The target is Stage 0 sporulation protein A homolog, from Bacillota.

Target sequence: MIKVALCDDIIDYNKKMESYIEKYGNENHVEVKTTSYGSGSQLLLNFQKRKFDVIFLDVSMPEMDGFETAEEIRKSDTDVSIVFCTSYYTITNAGKGFEVAAEDFLSKPLLYRKVENILNKIYKKKLLNAEEKLFLKCHDGLITLQLSDIIYIQTENKLLILHTIHGDVQSSQRMSELEKRLSKKQFFRCHNSYMVNFDYVEGVKKDSVLIKDKVQKLKTIPISKYKKEEFMRALARYVGKWEN

Starting minibinder sequence: SRSRPELVRAVRRVIETGDTTEREFWSLVGEAVRIYENGEPVTEDEYELFMELFTLALREIRQ

Here is the predicted structure of the unmutated complex.
Amino acid sequence: MIKVALCDDIIDYNKKMESYIEKYGNENHVEVKTTSYGSGSQLLLNFQKRKFDVIFLDVSMPEMDGFETAEEIRKSDTDVSIVFCTSYYTITNAGKGFEVAAEDFLSKPLLYRKVENILNKIYKKKLLNAEEKLFLKCHDGLITLQLSDIIYIQTENKLLILHTIHGDVQSSQRMSELEKRLSKKQFFRCHNSYMVNFDYVEGVKKDSVLIKDKVQKLKTIPISKYKKEEFMRALARYVGKWEN
Amino acid sequence: SRSRPELVRAVRRVIETGDTTEREFWSLVGEAVRIYENGEPVTEDEYELFMELFTLALREIRQ
Repeated sequence: MIKVALCDDIIDYNKKMESYIEKYGNENHVEVKTTSYGSGSQLLLNFQKRKFDVIFLDVSMPEMDGFETAEEIRKSDTDVSIVFCTSYYTITNAGKGFEVAAEDFLSKPLLYRKVENILNKIYKKKLLNAEEKLFLKCHDGLITLQLSDIIYIQTENKLLILHTIHGDVQSSQRMSELEKRLSKKQFFRCHNSYMVNFDYVEGVKKDSVLIKDKVQKLKTIPISKYKKEEFMRALARYVGKWEN
Repeated sequence: SRSRPELVRAVRRVIETGDTTEREFWSLVGEAVRIYENGEPVTEDEYELFMELFTLALREIRQ
């Protein structure tokens, strides 16, 4: 699903863009969700990180122009793709676009082919980010796992066991080596023998983490006493990304 | 933002009764997150309350 914001003070431009995005979704079999705003201030109201994948933002708006709006967005979201819509591309506008790390500029009148090209680029970028992979040495050679499929990781009898939604995978790699390769935004080594994926954590207790395994059974994973403070900081960072 | 004792009382009420709005809930979560981001000291009772609060937040994220 691609989450799209449209921000233009002229309603007809928002409606035309809505129709183009709907057409794109239908023709490319991609789920799209579109939200329209009549001003930069309206877009910024209750704005939060990761609310949108792309923002089509008019440059020429009364009170707060598109560049000012983008500057405010970048204070809380440095990753969202911003595409400016303008009747005129200038060296000055190019410089301002660079300052806010704009994805692109669209000249008015808005043409479907140009909107399609931008959405294709955003969708491809989203697919690549969703398919982060881990390469592992196993008994029978090298295998790959999608990070999103890994529920938790355990050591048992000097073997690494990766519990995935597709079944268990054994590896001879050391937990400490794997810890260095995995993102601390997603994985946390809560115990010498365990590493958890926050995407699968169902709850936290005083000395343990609750995780649902591949058959939806709750597993209790221990948290080492000296890891509790660090675990809570990592958990707070993870939950804080979803603050509304 | 509210004082630490006010935050603790509000969090305890939400955990014990469930009486809250979505806006209030996420405001409490955000205040607790900032405590950990700032490295502020946390008592054992506060730790247990914030564990329960973050557990509720995780469940909302999954919804």

All structures and binding outcomes here are computed predictions, not measurements.

## Mutant 1

Q: What does M51A, in the binder's third helix, do?

A: Predicted binding is improved. M51 lies against target V204, K205 and K206, whereas alanine touches V204 and M232. Binder F54 and I61 lose contact with target V239. A small side chain may let the helix settle more comfortably, and M51A is kept.

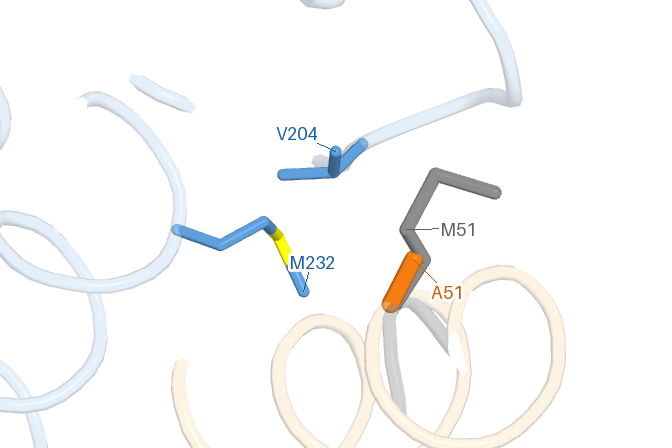
M51A with target V204 and M232, showing the old side chain in gray, the new one in orange and target residues in blue. Only one of the repeated predictions is pictured each time, with dashes for its possible hydrogen bonds; the text follows the consensus of the predictions, so the two can differ.

## Mutant 2

Q: How does E60N, further along that helix, compare with the best design so far?

A: Predicted binding is essentially unchanged. Neither side chain makes lasting contact with the target, so the charge here probably matters little. E60 stays.

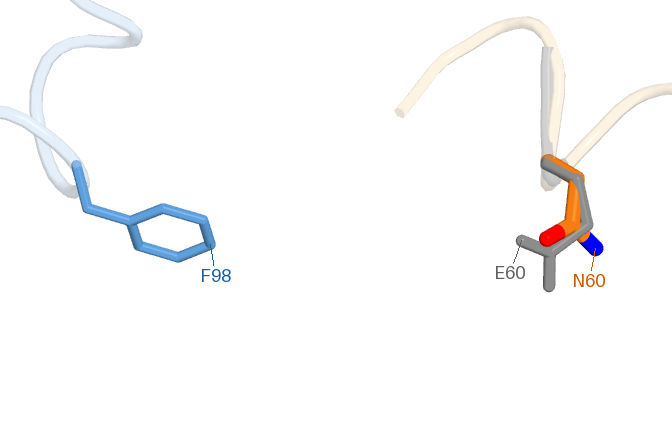
E60N with target F98.

## Mutant 3

Q: What is the effect of F50L in helix 3?

A: The predicted effect is neutral. Phenylalanine and leucine are both hydrophobic, and each only grazes target M232. The substitution is not kept.

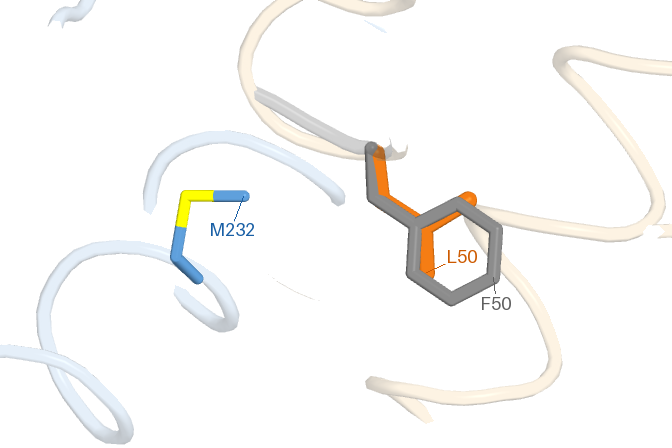
F50L with target M232.

## Mutant 4

Q: How does T55H in helix 3 fare?

A: This mutant is predicted to bind far worse. T55 rests on target G203 and hydrogen-bonds to the V204 backbone. Histidine lies against E202 and G203 and bonds to the E202 backbone instead. Binder W26 also loses target E243, and binder L58 loses target L235. The ring is probably too bulky to sit so close to this strand without disturbing the fit. T55 stays.

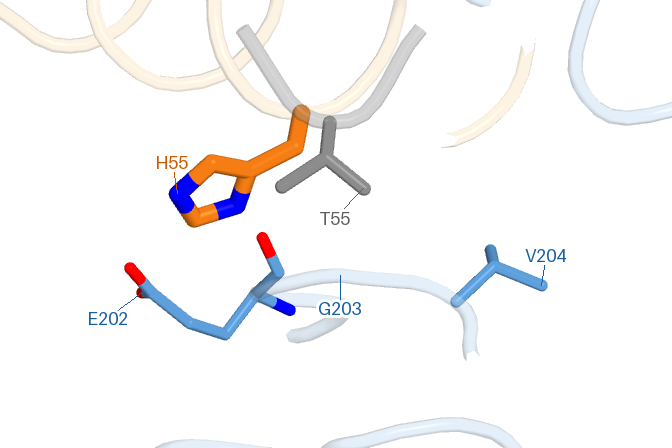
T55H with target E202, G203 and V204.

## Mutant 5

Q: What happens with F50T?

A: It is expected to help, and is carried forward. Threonine, like phenylalanine, only brushes target M232, but binder Y47 gains a hydrogen bond to the backbone of target K228. Since leucine makes no difference here, threonine's smaller size or polarity may be what lets the nearby tyrosine adjust.

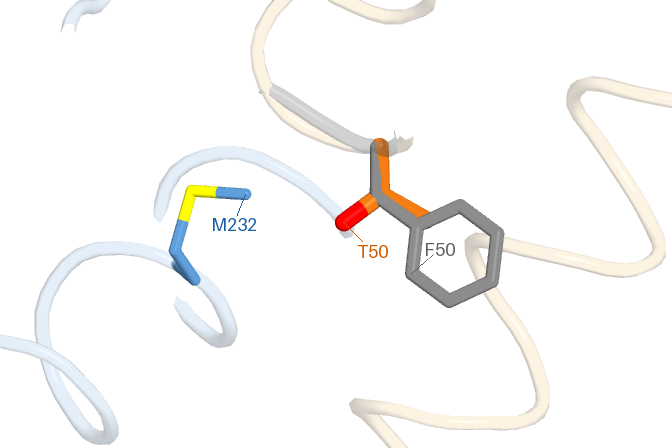
F50T with target M232.

## Mutant 6

Q: What does W26M do in helix 2?

A: Predicted binding stays about the same. In this pose W26 only skims target V239, W242 and E243. Methionine rests against E243, and binder Y36 gains contact with target A236. Another sizeable, largely nonpolar side chain seems an adequate stand-in, but W26 is retained.

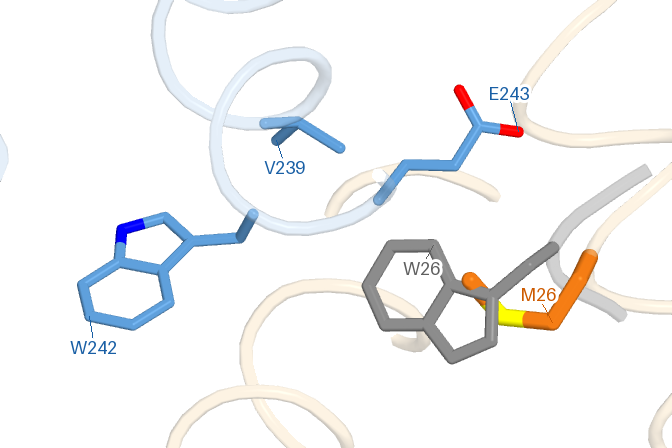
W26M with target V239, W242 and E243.

## Mutant 7

Q: How does I15V in helix 1 fare?

A: The predicted effect is positive, and V15 is kept. Neither residue has steady contact with the target, although binder E44 now leans against target K206. Removing a methyl group might adjust how the binder's helices fit together, but the contacts do not establish a cause.

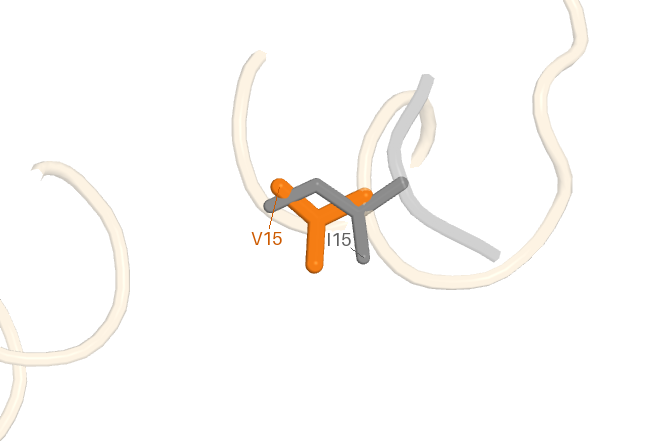
I15V, with no target residue near enough to show.

## Mutant 8

Q: What follows from Y47N in helix 3?

A: Predicted binding is greatly reduced. Y47 lies against target K228 and M232 and hydrogen-bonds to the K228 backbone, while asparagine scarcely reaches M232. Binder Y36 gains target R233, but binder L58 loses target L235. Asparagine appears too short to replace either the ring's packing or the hydrogen bond. Y47 stays.

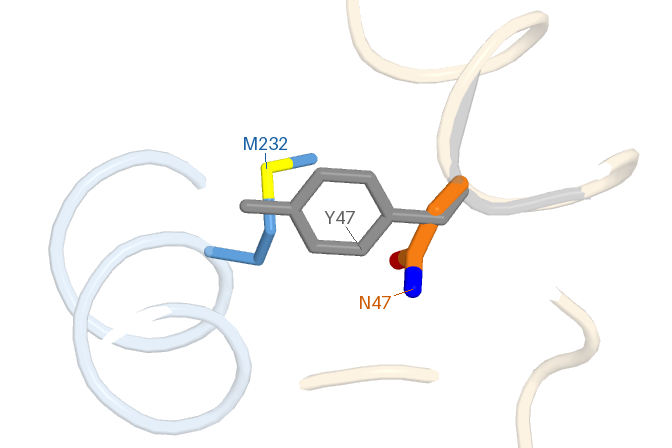
Y47N with target M232.

## Mutant 9

Q: What is the effect of D19E, in a binder loop?

A: It is expected to neither help nor hurt. The charge is conserved, and neither residue engages the target. Binder Y47 picks up contact with target K206, with no evident benefit, and D19 remains.

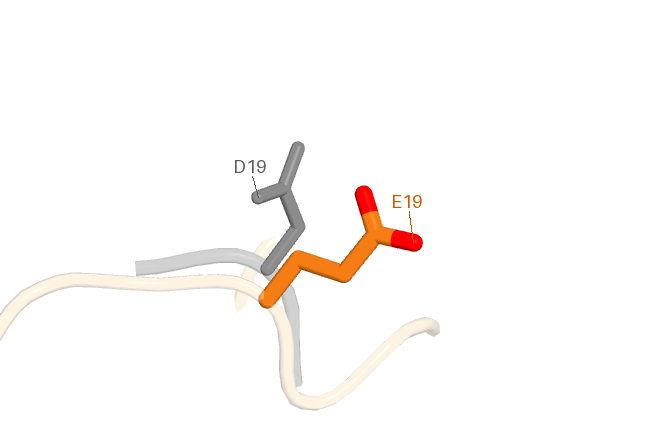
D19E, with no target residue near enough to show.

## Mutant 10

Q: How does Y47D compare with the best design so far?

A: It is predicted to bind far worse. Aspartate forms a salt bridge with target K228, but gives up tyrosine's backbone hydrogen bond and its packing against K228 and M232. Binder E48 also loses its packing against target K206. As with asparagine, the missing ring is the likely cost, and a charge pair does not seem to repay it. Y47 stays.

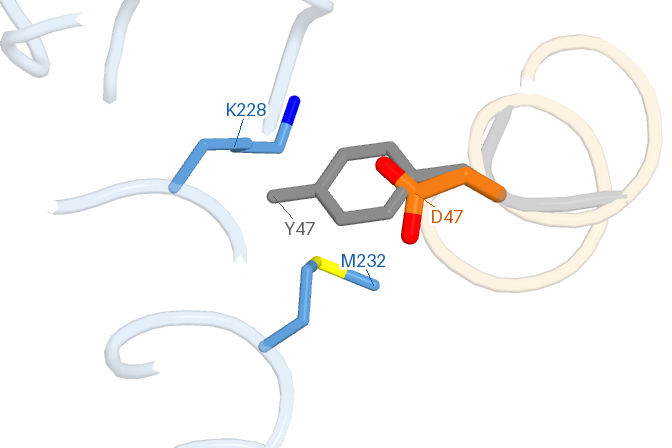
Y47D with target K228 and M232.

## Mutant 11

Q: What happens with F25L/E52R, in helices 2 and 3?

A: Predicted binding is improved, and both are carried forward. Position 25 has no lasting target contact before or after. E52 has none either, and arginine only grazes target V204. These contacts do not explain the gain, and this mutant alone cannot assign credit.

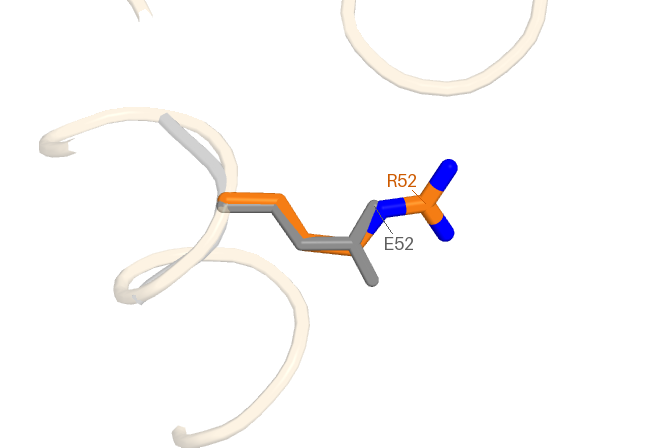
E52R, with no target residue near enough to show.

## Mutant 12

Q: What does R52E do, with L25 left in place?

A: Predicted binding is about the same. Either residue only brushes target V204. Because reversing the charge matters so little, F25L probably accounts for the preceding gain, perhaps through packing within the binder. The best design so far keeps R52.

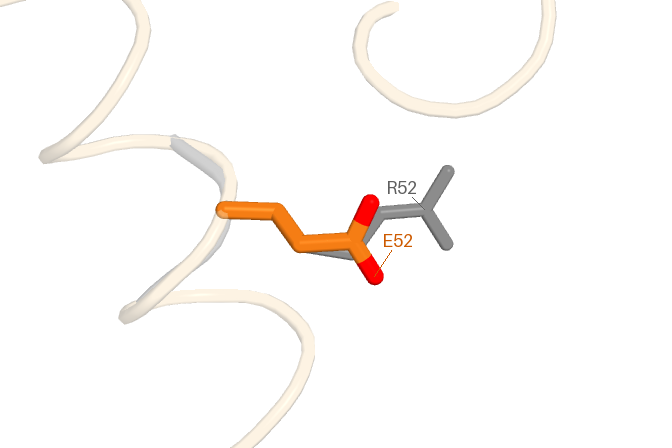
R52E, with no target residue near enough to show.

## Mutant 13

Q: How does W26N fare?

A: It is expected to hurt. W26 now lies against target Q48, W242 and E243, whereas asparagine makes only glancing contact with E243. Given that methionine is tolerated in an earlier design, the position seems to need bulk and nonpolar surface more than tryptophan specifically. W26 stays.

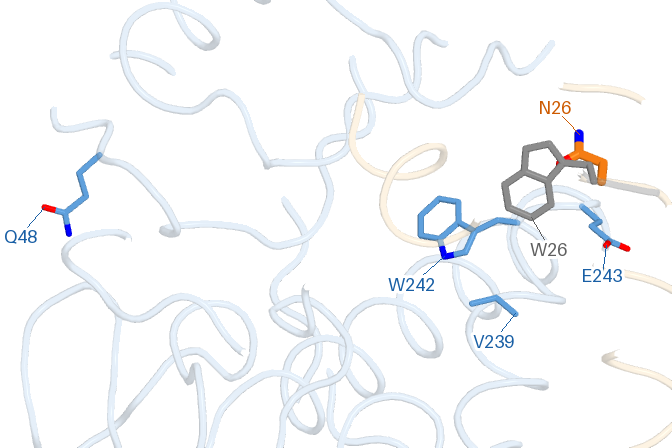
W26N with target Q48, V239, W242 and E243.

## Mutant 14

Q: What does V33L do in helix 2?

A: The predicted effect is negative. Valine fits against target A236 and G240, but leucine keeps only A236, and binder R62 loses its packing against target D199. Alanine and glycine allow helices to approach closely, which may leave too little room for leucine. V33 stays.

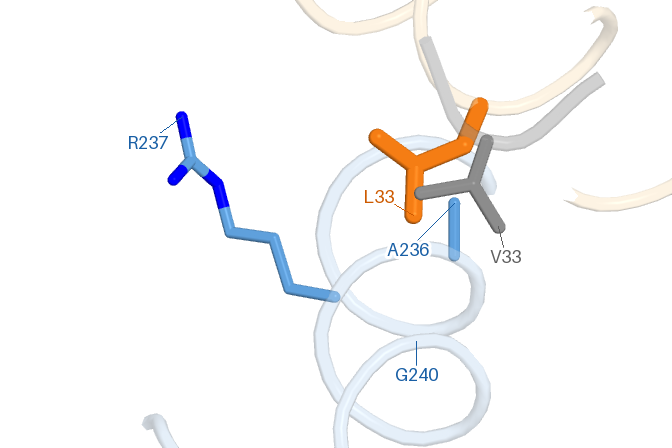
V33L with target A236, R237 and G240.

## Mutant 15

Q: What follows from R23N in helix 2?

A: This mutant is predicted to bind about equally well. Arginine's faint contact with target N46 disappears, as do binder E44's packing and salt bridge with target K206. Neither pairing appears essential. R23 remains.

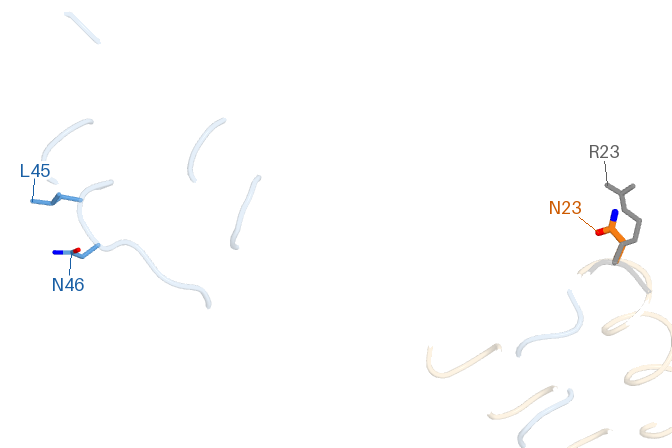
R23N with target L45 and N46.

## Mutant 16

Q: How does R23D/I61R, in helices 2 and 3, fare?

A: Predicted binding is essentially unchanged. Position 23 loses its light touch on target N46, while R61 lies against target W242 as isoleucine does. Binder L58 trades target L235 for W242, binder R62 gains a hydrogen bond to target Y238, and binder E44 lets go of target K206. Gains and losses may offset each other, and neither substitution is kept.

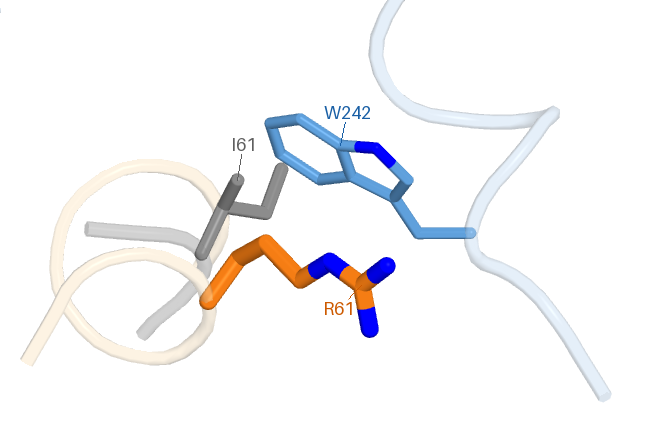
I61R with target W242.

## The resulting design

The best design overall carries I15V/F25L/F50T/M51A/E52R and is predicted to bind far better than the start.

Final sequence: SRSRPELVRAVRRVVETGDTTERELWSLVGEAVRIYENGEPVTEDEYELTARLFTLALREIRQ

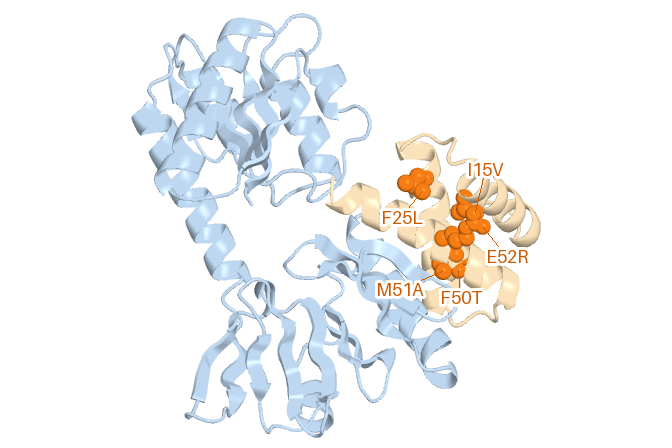
The final complex, with the target in pale blue, the binder in pale orange and side chains that differ from the start as orange spheres.

The predictions favor a hydrophobic face on binder helix 3, with F54 against target M232, L235, A236 and V239, and L58 against target V201, L235, Y238 and V239. Around it, binder R62 hydrogen-bonds to the backbone of target F198, D199 and V201. Salt bridges join binder R34 to target E243, and binder E44 and E48 to target K206. None of these binder positions is varied, so their roles rest on modelled contacts alone.

Among the varied binder positions, the predictions favor tyrosine at 47 for packing and a backbone hydrogen bond, compact threonine at 55 beside the target strand, and valine at 33 against target A236 and G240. They also favor small residues at 50 and 51, a large nonpolar one at 26, and, away from the interface, V15 and probably L25. They argue against short polar or acidic residues at 47, asparagine at 26, and added bulk at 33 or 55.